# Fitting a minibinder to an IrrE N-terminal-like domain

How does a small protein grip a surface that mixes aromatic rings, charged side chains and exposed backbone? It must cover the greasy patches while finding partners for the polar groups it takes away from water. Here a 75-residue minibinder faces that problem on an IrrE N-terminal-like domain-containing protein from Bifidobacteriaceae. All structures and effects on binding below are computed predictions, not measurements.

Target sequence: MCQNVLDWSIMLRFDSLYDEAARLGVRVEERRLSGSVCGYYYDACRLILLDEHLADHQRLCTLCHELVHAEYRDVACGIDSRFETRTRRITASRLISDVDYKLAESMYGTDVWLLSEALGVTCDVIQDYRSFLSTPVPV

Starting binder: QPNLGLNAYVADTGATRQETMDAMFKDYLVVAREYAAENGGFDLEEVFDEFIEEQVPEDDPDVDVDALRAKYVDN

The two are predicted to dock like this:
């Protein structure tokens, strides 16, 4: 049951991300990548590479992350972390709805690993959501 | 996890920024050759220089660009 719902949600989000890539004129390819790298964005040729060995939830989060860089045409931001912080915030907001997060939290508590499994994202994305987006809203 | 900069997640492996840039260029080069025919040919030094300009901040103390150039362009 949970597996079936998770698989459907991941596939819908992938379809949305590939539509976004097409709108941006960005190619997405899966390849065997070197070392421990999950993905890259190369602005000169408008290309995203994803490691073909990623689990589905890792690939989803990586693709979303690189698409944000593509949207903003980010370059040379390794020392200045503001672009990466922005990218992480946007990735979390696109992959996690407030409704789904609150439901998962009500069912599983605040355990990051359980929430990541329930929502089909990486633990890093859960942590980013909590840091940037789950600020209490005044009632 | 270490924030190694733009465009890559590196699982907590302790990879240096130099090692990450090396891997990024190595993987880029494989596909750059495939796409270069559509853009009027392939110039390795130009591809390398454009990659460095795009990925490496001018003042990055952790990336030895000369070492990368020697590895990929000069040899």
């Amino acid at each position: 049951m949970c597996q079936n719902v998770l698989d459907w949600s991941i596939m819908l989000r992938f379809d949305s991300l590939y539509d976004e890539a097409a709108r941006l004129g960005v190619r997405v390819e899966e390849r065997r990548l070197s070392g421990s790298v999950c993905g890259y964005y190369y602005d000169a040729c408008r290309l995203i590479l994803l490691d073909e060995h990623l689990a589905d939830h890792q690939r989803l989060c990586t693709l979303c992350h690189e698409l944000v860089h593509a949207e903003y045409r980010d370059v040379a931001c390794g020392i200045d972390s503001r672009f990466e912080t922005r990218t992480r915030r946007i990735t979390a907001s696109r992959l996690i709805s407030d409704v789904d997060y609150k439901l998962a939290e009500s069912m599983y508590g605040t355990d990051v690993w359980l929430l990541s499994e329930a929502l089909g994202v990486t633990c890093d994305v859960i942590q980013d959501y909590r840091s940037f987006l789950s600020t209490p809203v005044p009632v | 996890q270490p924030n190694l900069g733009l465009n890559a997640y590196v699982a907590d492996t302790g990879a240096t920024r130099q090692e990450t840039m090396d891997a990024m260029f190595k993987d880029y080069l494989v596909v750059a050759r495939e796409y270069a025919a559509e853009n009027g040919g392939f110039d390795l030094e130009e591809v390398f220089d454009e990659f460095i300009e795009e990925q490496v901040p001018e003042d990055d103390p952790d990336v030895d660009v000369d070492a990368l150039r020697a590895k990929y362009v000069d040899n």

Each round makes one mutation in the parent, the best design so far.

## Round 1: P61M

Q: Binder loop residue P61 only grazes target I79. With P61M, is binding tightened or loosened?

A: Seemingly neither, by the prediction, so the parent stays. Methionine finds no steady partner, which suggests this position is peripheral. Elsewhere, binder A23 gains contact with target S34.

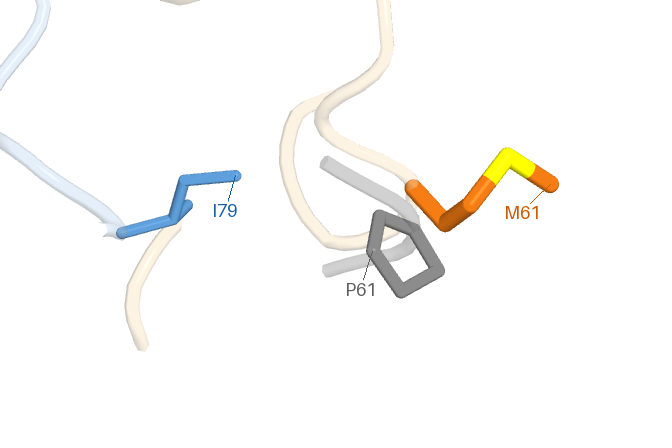
P61M near target I79, with the old side chain gray, the new one orange and the target blue. Each close-up shows one of several predicted models, with close polar atoms joined by dashes; some don't hold up in repeat predictions, and the text doesn't count them.

## Round 2: E38H

Q: E38, in the binder's first helix, brushes target R27. True or false: E38H would boost affinity.

A: False; predicted affinity stays level, and E38 remains. Histidine makes no lasting target contact, so any attraction between the glutamate and the arginine probably counts for little.

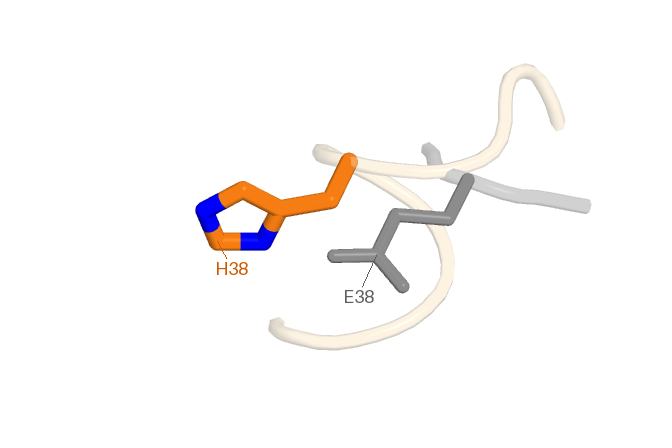
E38H, with the old binder laid onto the new pose and no target residue close enough to draw.

## Round 3: K26E

Q: K26, also in the first helix, lightly touches target S34. Is the K26E variant a stronger binder than the parent?

A: No, it is predicted to be equivalent and is not kept. Glutamate touches target S34 just as lightly, while binder A23 gains packing there. This position appears to tolerate either charge.

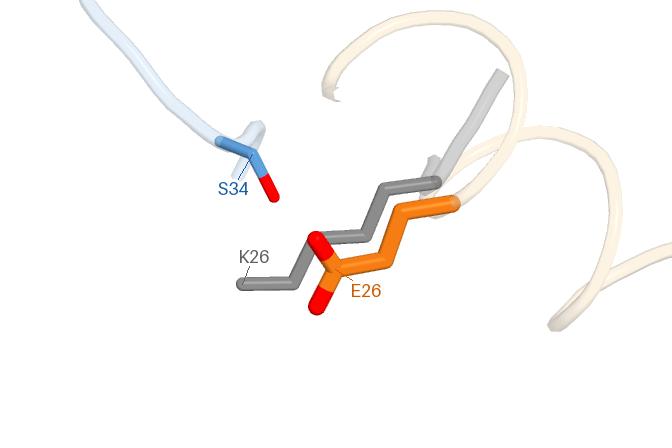
K26E beside target S34.

## Round 4: P57G

Q: Binder loop residue P57 rests against target A76, G78 and I79. Would swapping the parent for the P57G variant improve our hit?

A: No, it is a lateral change in the model, so P57 stays. Glycine only skims target A76, while binder A8 and A23 gain contact with target Y40 and S34, respectively. Either these gains compensate or the proline's packing contributes little.

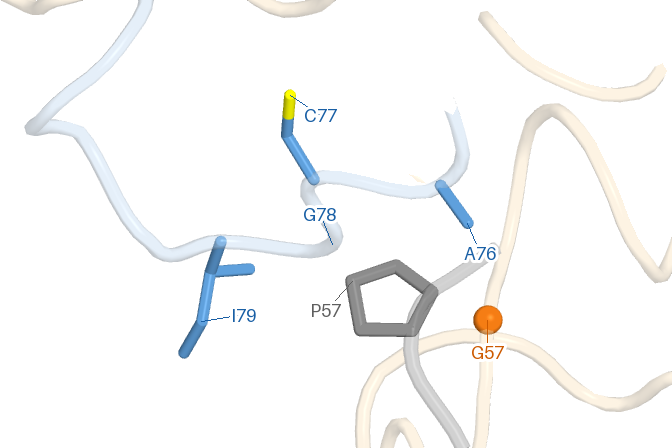
P57G with target A76, C77, G78 and I79.

## Round 5: D60P

Q: D60, in the same binder loop, lies against target I79. What is D60P likely to do to binding?

A: Likely enhance it, according to the prediction, and D60P joins the parent. Proline itself has no steady target contact, though binder N7 now meets target D74. The contacts offer no clear explanation; proline may stiffen the loop, or it may help to remove a charge from beside a hydrophobic side chain.

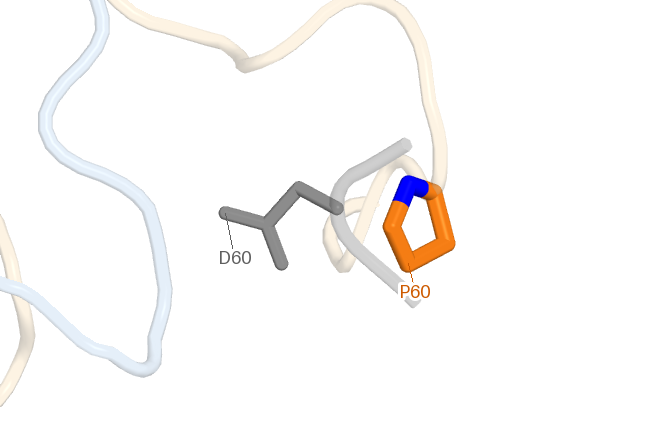
D60P, with the old binder laid onto the new pose and no target residue near enough to show.

## Round 6: G5F

Q: G5, in the loop before the binder's first strand, grazes target C77, G78 and S81. What happens to affinity when G5F is introduced?

A: Predicted affinity falls, so glycine stays. Phenylalanine finds no stable contact, and the binder shifts. Binder R17 leaves target G78, the backbone of binder A23 loses its hydrogen bond to target Y40, and binder E54 approaches the like-charged target D43. The loop may need glycine's small size or flexibility.

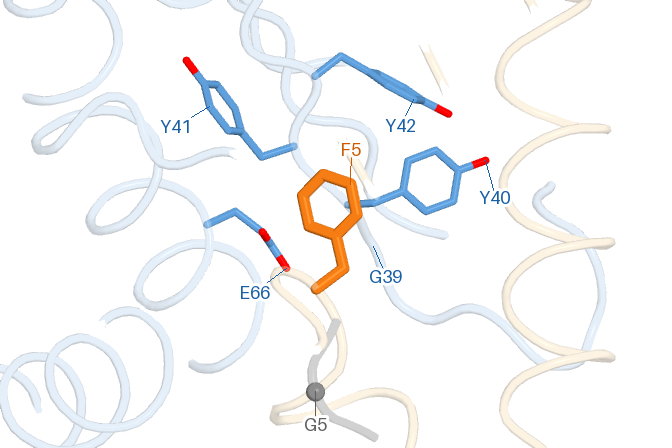
G5F, with the old binder laid onto the new pose, near target G39, Y40, Y41, Y42 and E66.

## Round 7: M24L

Q: M24, in the first helix, presses against target Y40 and Y42 and hydrogen-bonds to both through its backbone. With M24L, is binding tightened or loosened?

A: Tightened greatly, by the look of the model, and M24L is carried forward. Leucine keeps only the packing against target Y40, and the binder repositions. Binder L4 now lies on target Y42 and forms backbone hydrogen bonds with target D43 and A44. Binder N7, R17 and A23 give up contacts with target D74, G78 and Y40, respectively.

The shorter, branched leucine plausibly allows a pose that seats the binder's N-terminal segment better. A mutation can lose contacts of its own and still improve the predicted interface.

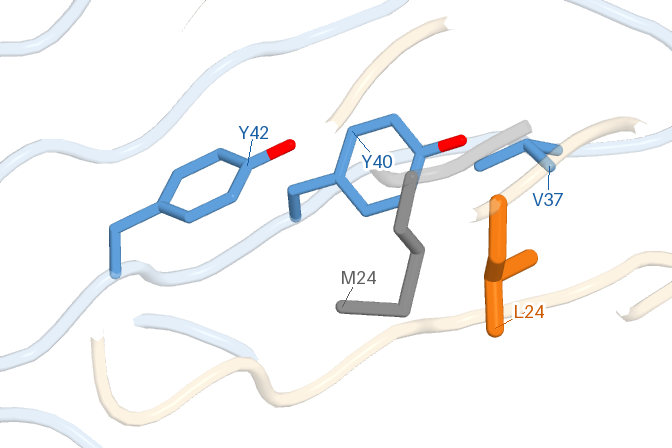
M24L with target V37, Y40 and Y42.

## Round 8: N7L

Q: Binder strand residue N7 pairs its backbone with target Y41, rests on target H69 and hydrogen-bonds to the backbone of target D74. True or false: N7L would boost affinity.

A: False; predicted affinity drops sharply, and N7 stays. Leucine merely brushes target G39, Y40 and E66 in a shifted pose. Binder G5 loses its backbone bond to target D43 and binder E54 leaves target A76, although binder D27 gains target L33. Leucine resembles asparagine in size but lacks its amide, which probably helps anchor the strand.

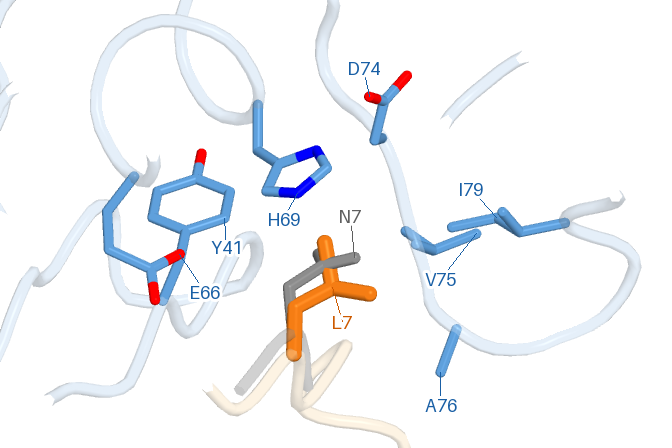
N7L with target Y41, E66, H69, D74, V75, A76 and I79.

## Round 9: E58N

Q: Binder loop residue E58 has no steady contact with the target. Is the E58N variant a stronger binder than the parent?

A: No, it is predicted to be weaker and is dropped. Asparagine also lacks a steady partner, and binder N7 even gains packing with target Y41 and C77. The contacts do not explain this loss.

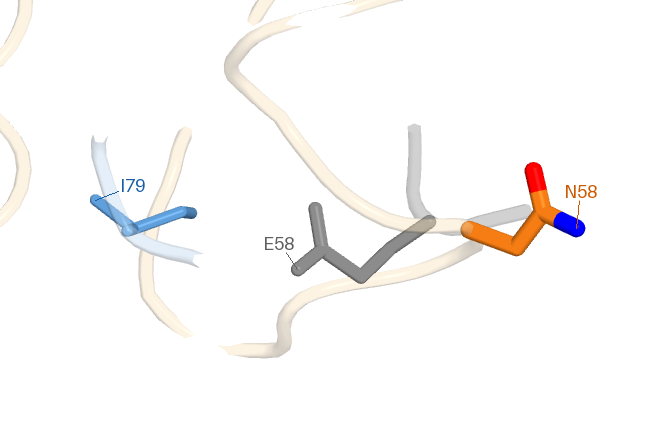
E58N near target I79.

## Round 10: E34R

Q: E34, in the first helix, forms a salt bridge with target R31. Would swapping the parent for the E34R variant improve our hit?

A: No, it is a large predicted setback, so E34 stays. The variant cannot be placed reliably on the target. The likely cause is that an attractive pair becomes two neighboring positive charges.

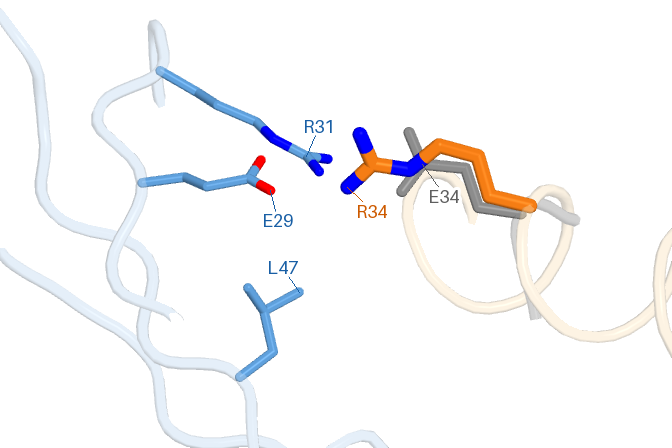
E34R laid onto the parent's pose, with target E29, R31 and L47.

## Round 11: E54F

Q: E54, in the binder's second helix, sits against target A76. What is E54F likely to do to binding?

A: Likely diminish it severely, the model says, and the parent is unchanged. No trustworthy pose emerges. A rigid aromatic ring may be too bulky or too nonpolar for this spot beside the target loop.

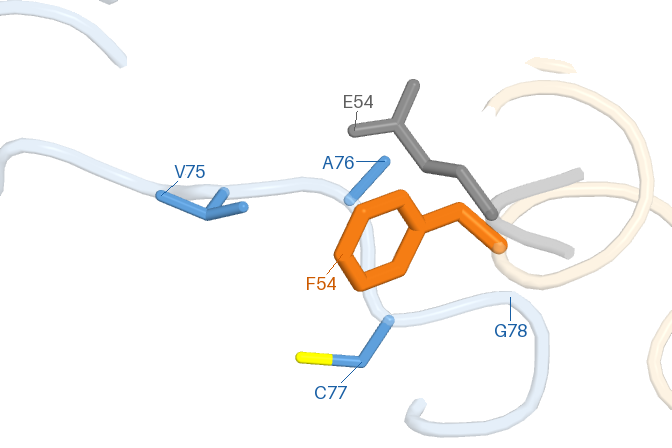
E54F laid onto the parent's pose, with target V75, A76, C77 and G78.

## Round 12: D27Y

Q: D27, in the first helix, nestles against target S34 and Y40, hydrogen-bonding to both side chains and to the serine's backbone. What happens to affinity when D27Y is introduced?

A: Computed affinity falls steeply, and D27 is retained. The model settles on no convincing complex. Tyrosine presumably cannot reproduce the compact carboxylate's hydrogen bonds and may crowd the site.

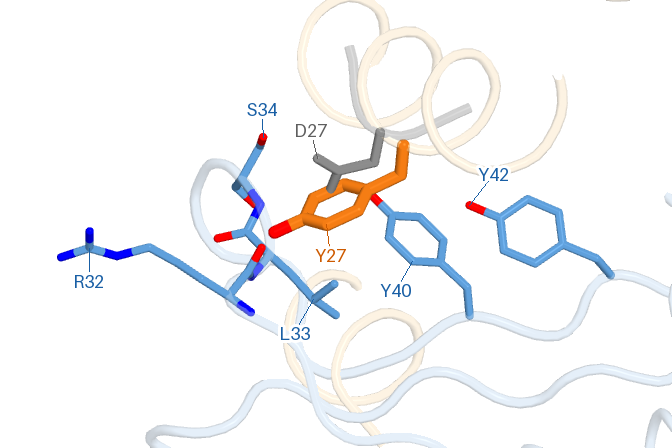
D27Y laid onto the parent's pose, with target R32, L33, S34, Y40 and Y42.

## Round 13: L6M

Q: Binder strand residue L6 lies against target Y40 and Y42. With L6M, is binding tightened or loosened?

A: Tightened, going by the prediction, and L6M enters the parent. Methionine touches the same tyrosines, while binder N7 gains contact with target C77. A flexible chain with a polarizable sulfur may fit the rings better here. The opposite exchange is favored at binder position 24, so local geometry seems to decide between these residues.

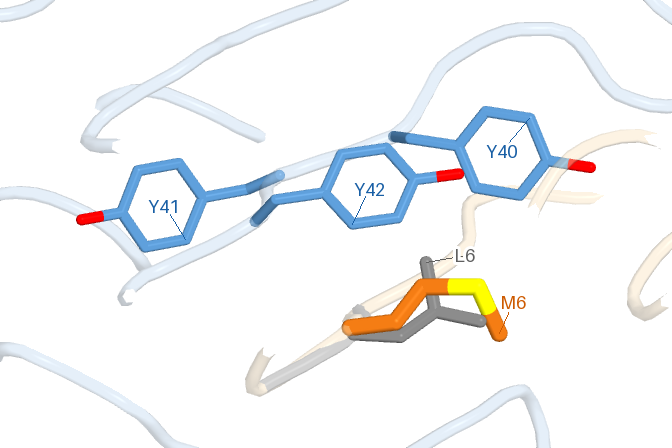
L6M with target Y40, Y41 and Y42.

## Round 14: E54Q

Q: Binder E54 still leans on target A76 from the second helix. True or false: E54Q would boost affinity.

A: False; modelled affinity stays level, and E54 remains. Glutamine keeps that packing and adds a backbone hydrogen bond with target G78, while binder N7 loses target C77. Together with E54F, this suggests that shape or polarity matters here more than charge.

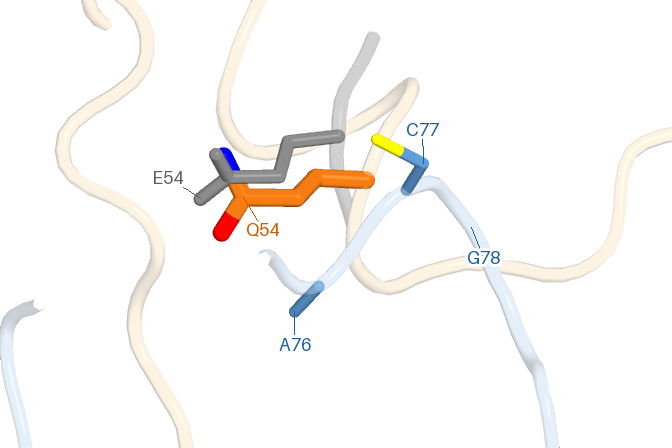
E54Q with target A76, C77 and G78.

## Round 15: Y9F

Q: Binder strand residue Y9 pairs its backbone with target C38 and G39 and rests on target T62 and H65. Is the Y9F variant a stronger binder than the parent?

A: No, the two are computed to be equivalent, so Y9 stays. Phenylalanine preserves those contacts and adds packing against target C38. The hydroxyl appears dispensable.

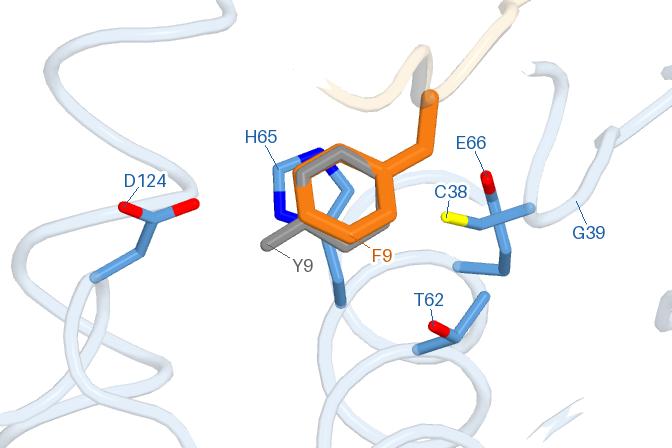
Y9F with target C38, G39, T62, H65, E66 and D124.

## Round 16: D27W

Q: In the first helix, binder D27 holds target S34 and Y40 through packing and hydrogen bonds. Would swapping the parent for the D27W variant improve our hit?

A: No, the prediction is a major setback, and aspartate stays. As with tyrosine, no dependable placement is found. Both results fit a site that needs a small hydrogen-bond acceptor, though neither separates added bulk from lost charge.

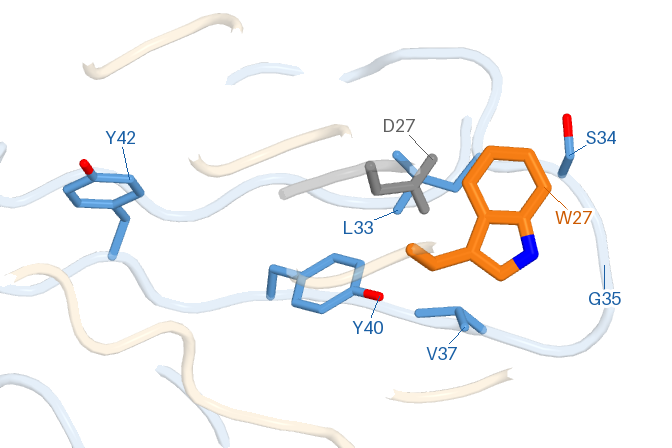
D27W laid onto the parent's pose, with target L33, S34, G35, V37, Y40 and Y42.

## Round 17: T13S

Q: Binder loop residue T13 touches target S36 and hydrogen-bonds to it. What is T13S likely to do to binding?

A: Likely nothing, by the prediction, and T13 is kept. Serine retains the hydrogen bond without the packing, implying that threonine's methyl group adds little.

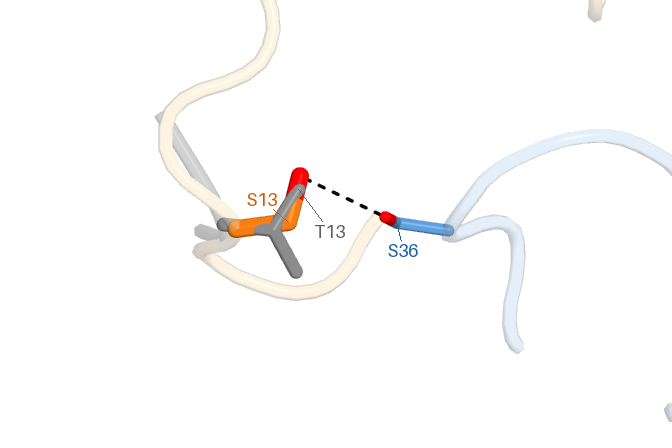
T13S beside target S36.

## The resulting design

The best design carries D60P, M24L and L6M, and is predicted to bind far better than the starting one.

Final binder: QPNLGMNAYVADTGATRQETMDALFKDYLVVAREYAAENGGFDLEEVFDEFIEEQVPEDPPDVDVDALRAKYVDN

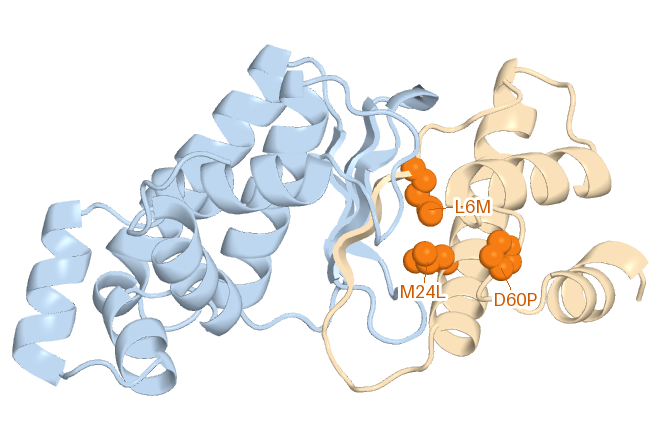
The final complex, with the target pale blue, the binder pale orange and the side chains changed by L6M, M24L and D60P as orange spheres.

## What this target wants from a binder

The predictions favor an extended segment, binder residues 4 to 11, whose backbone hydrogen-bonds along the target from S36 to A44. Within it, they prefer glycine to phenylalanine at position 5 and asparagine's polar amide to leucine at 7. At position 9, an aromatic ring serves with or without its hydroxyl.

Target Y40 and Y42 form the hydrophobic center, best covered in these models by methionine at binder position 6 and leucine at 24, alongside binder L4, A8 and V31. Beside that center, the predictions favor two acidic anchors: binder D27 for hydrogen bonds to target S34 and Y40, and binder E34 for the salt bridge to target R31.

Elsewhere on the binder, position 54 accepts glutamate or glutamine, and 13 accepts threonine or serine. Proline at 60 and glutamate at 58 are favored for unclear reasons, while positions 26, 38, 57 and 61 tolerate the mutations tried. The changes to avoid, by these predictions, are bulky aromatics at 5, 27 or 54, leucine at 7, a positive charge at 34 and asparagine at 58.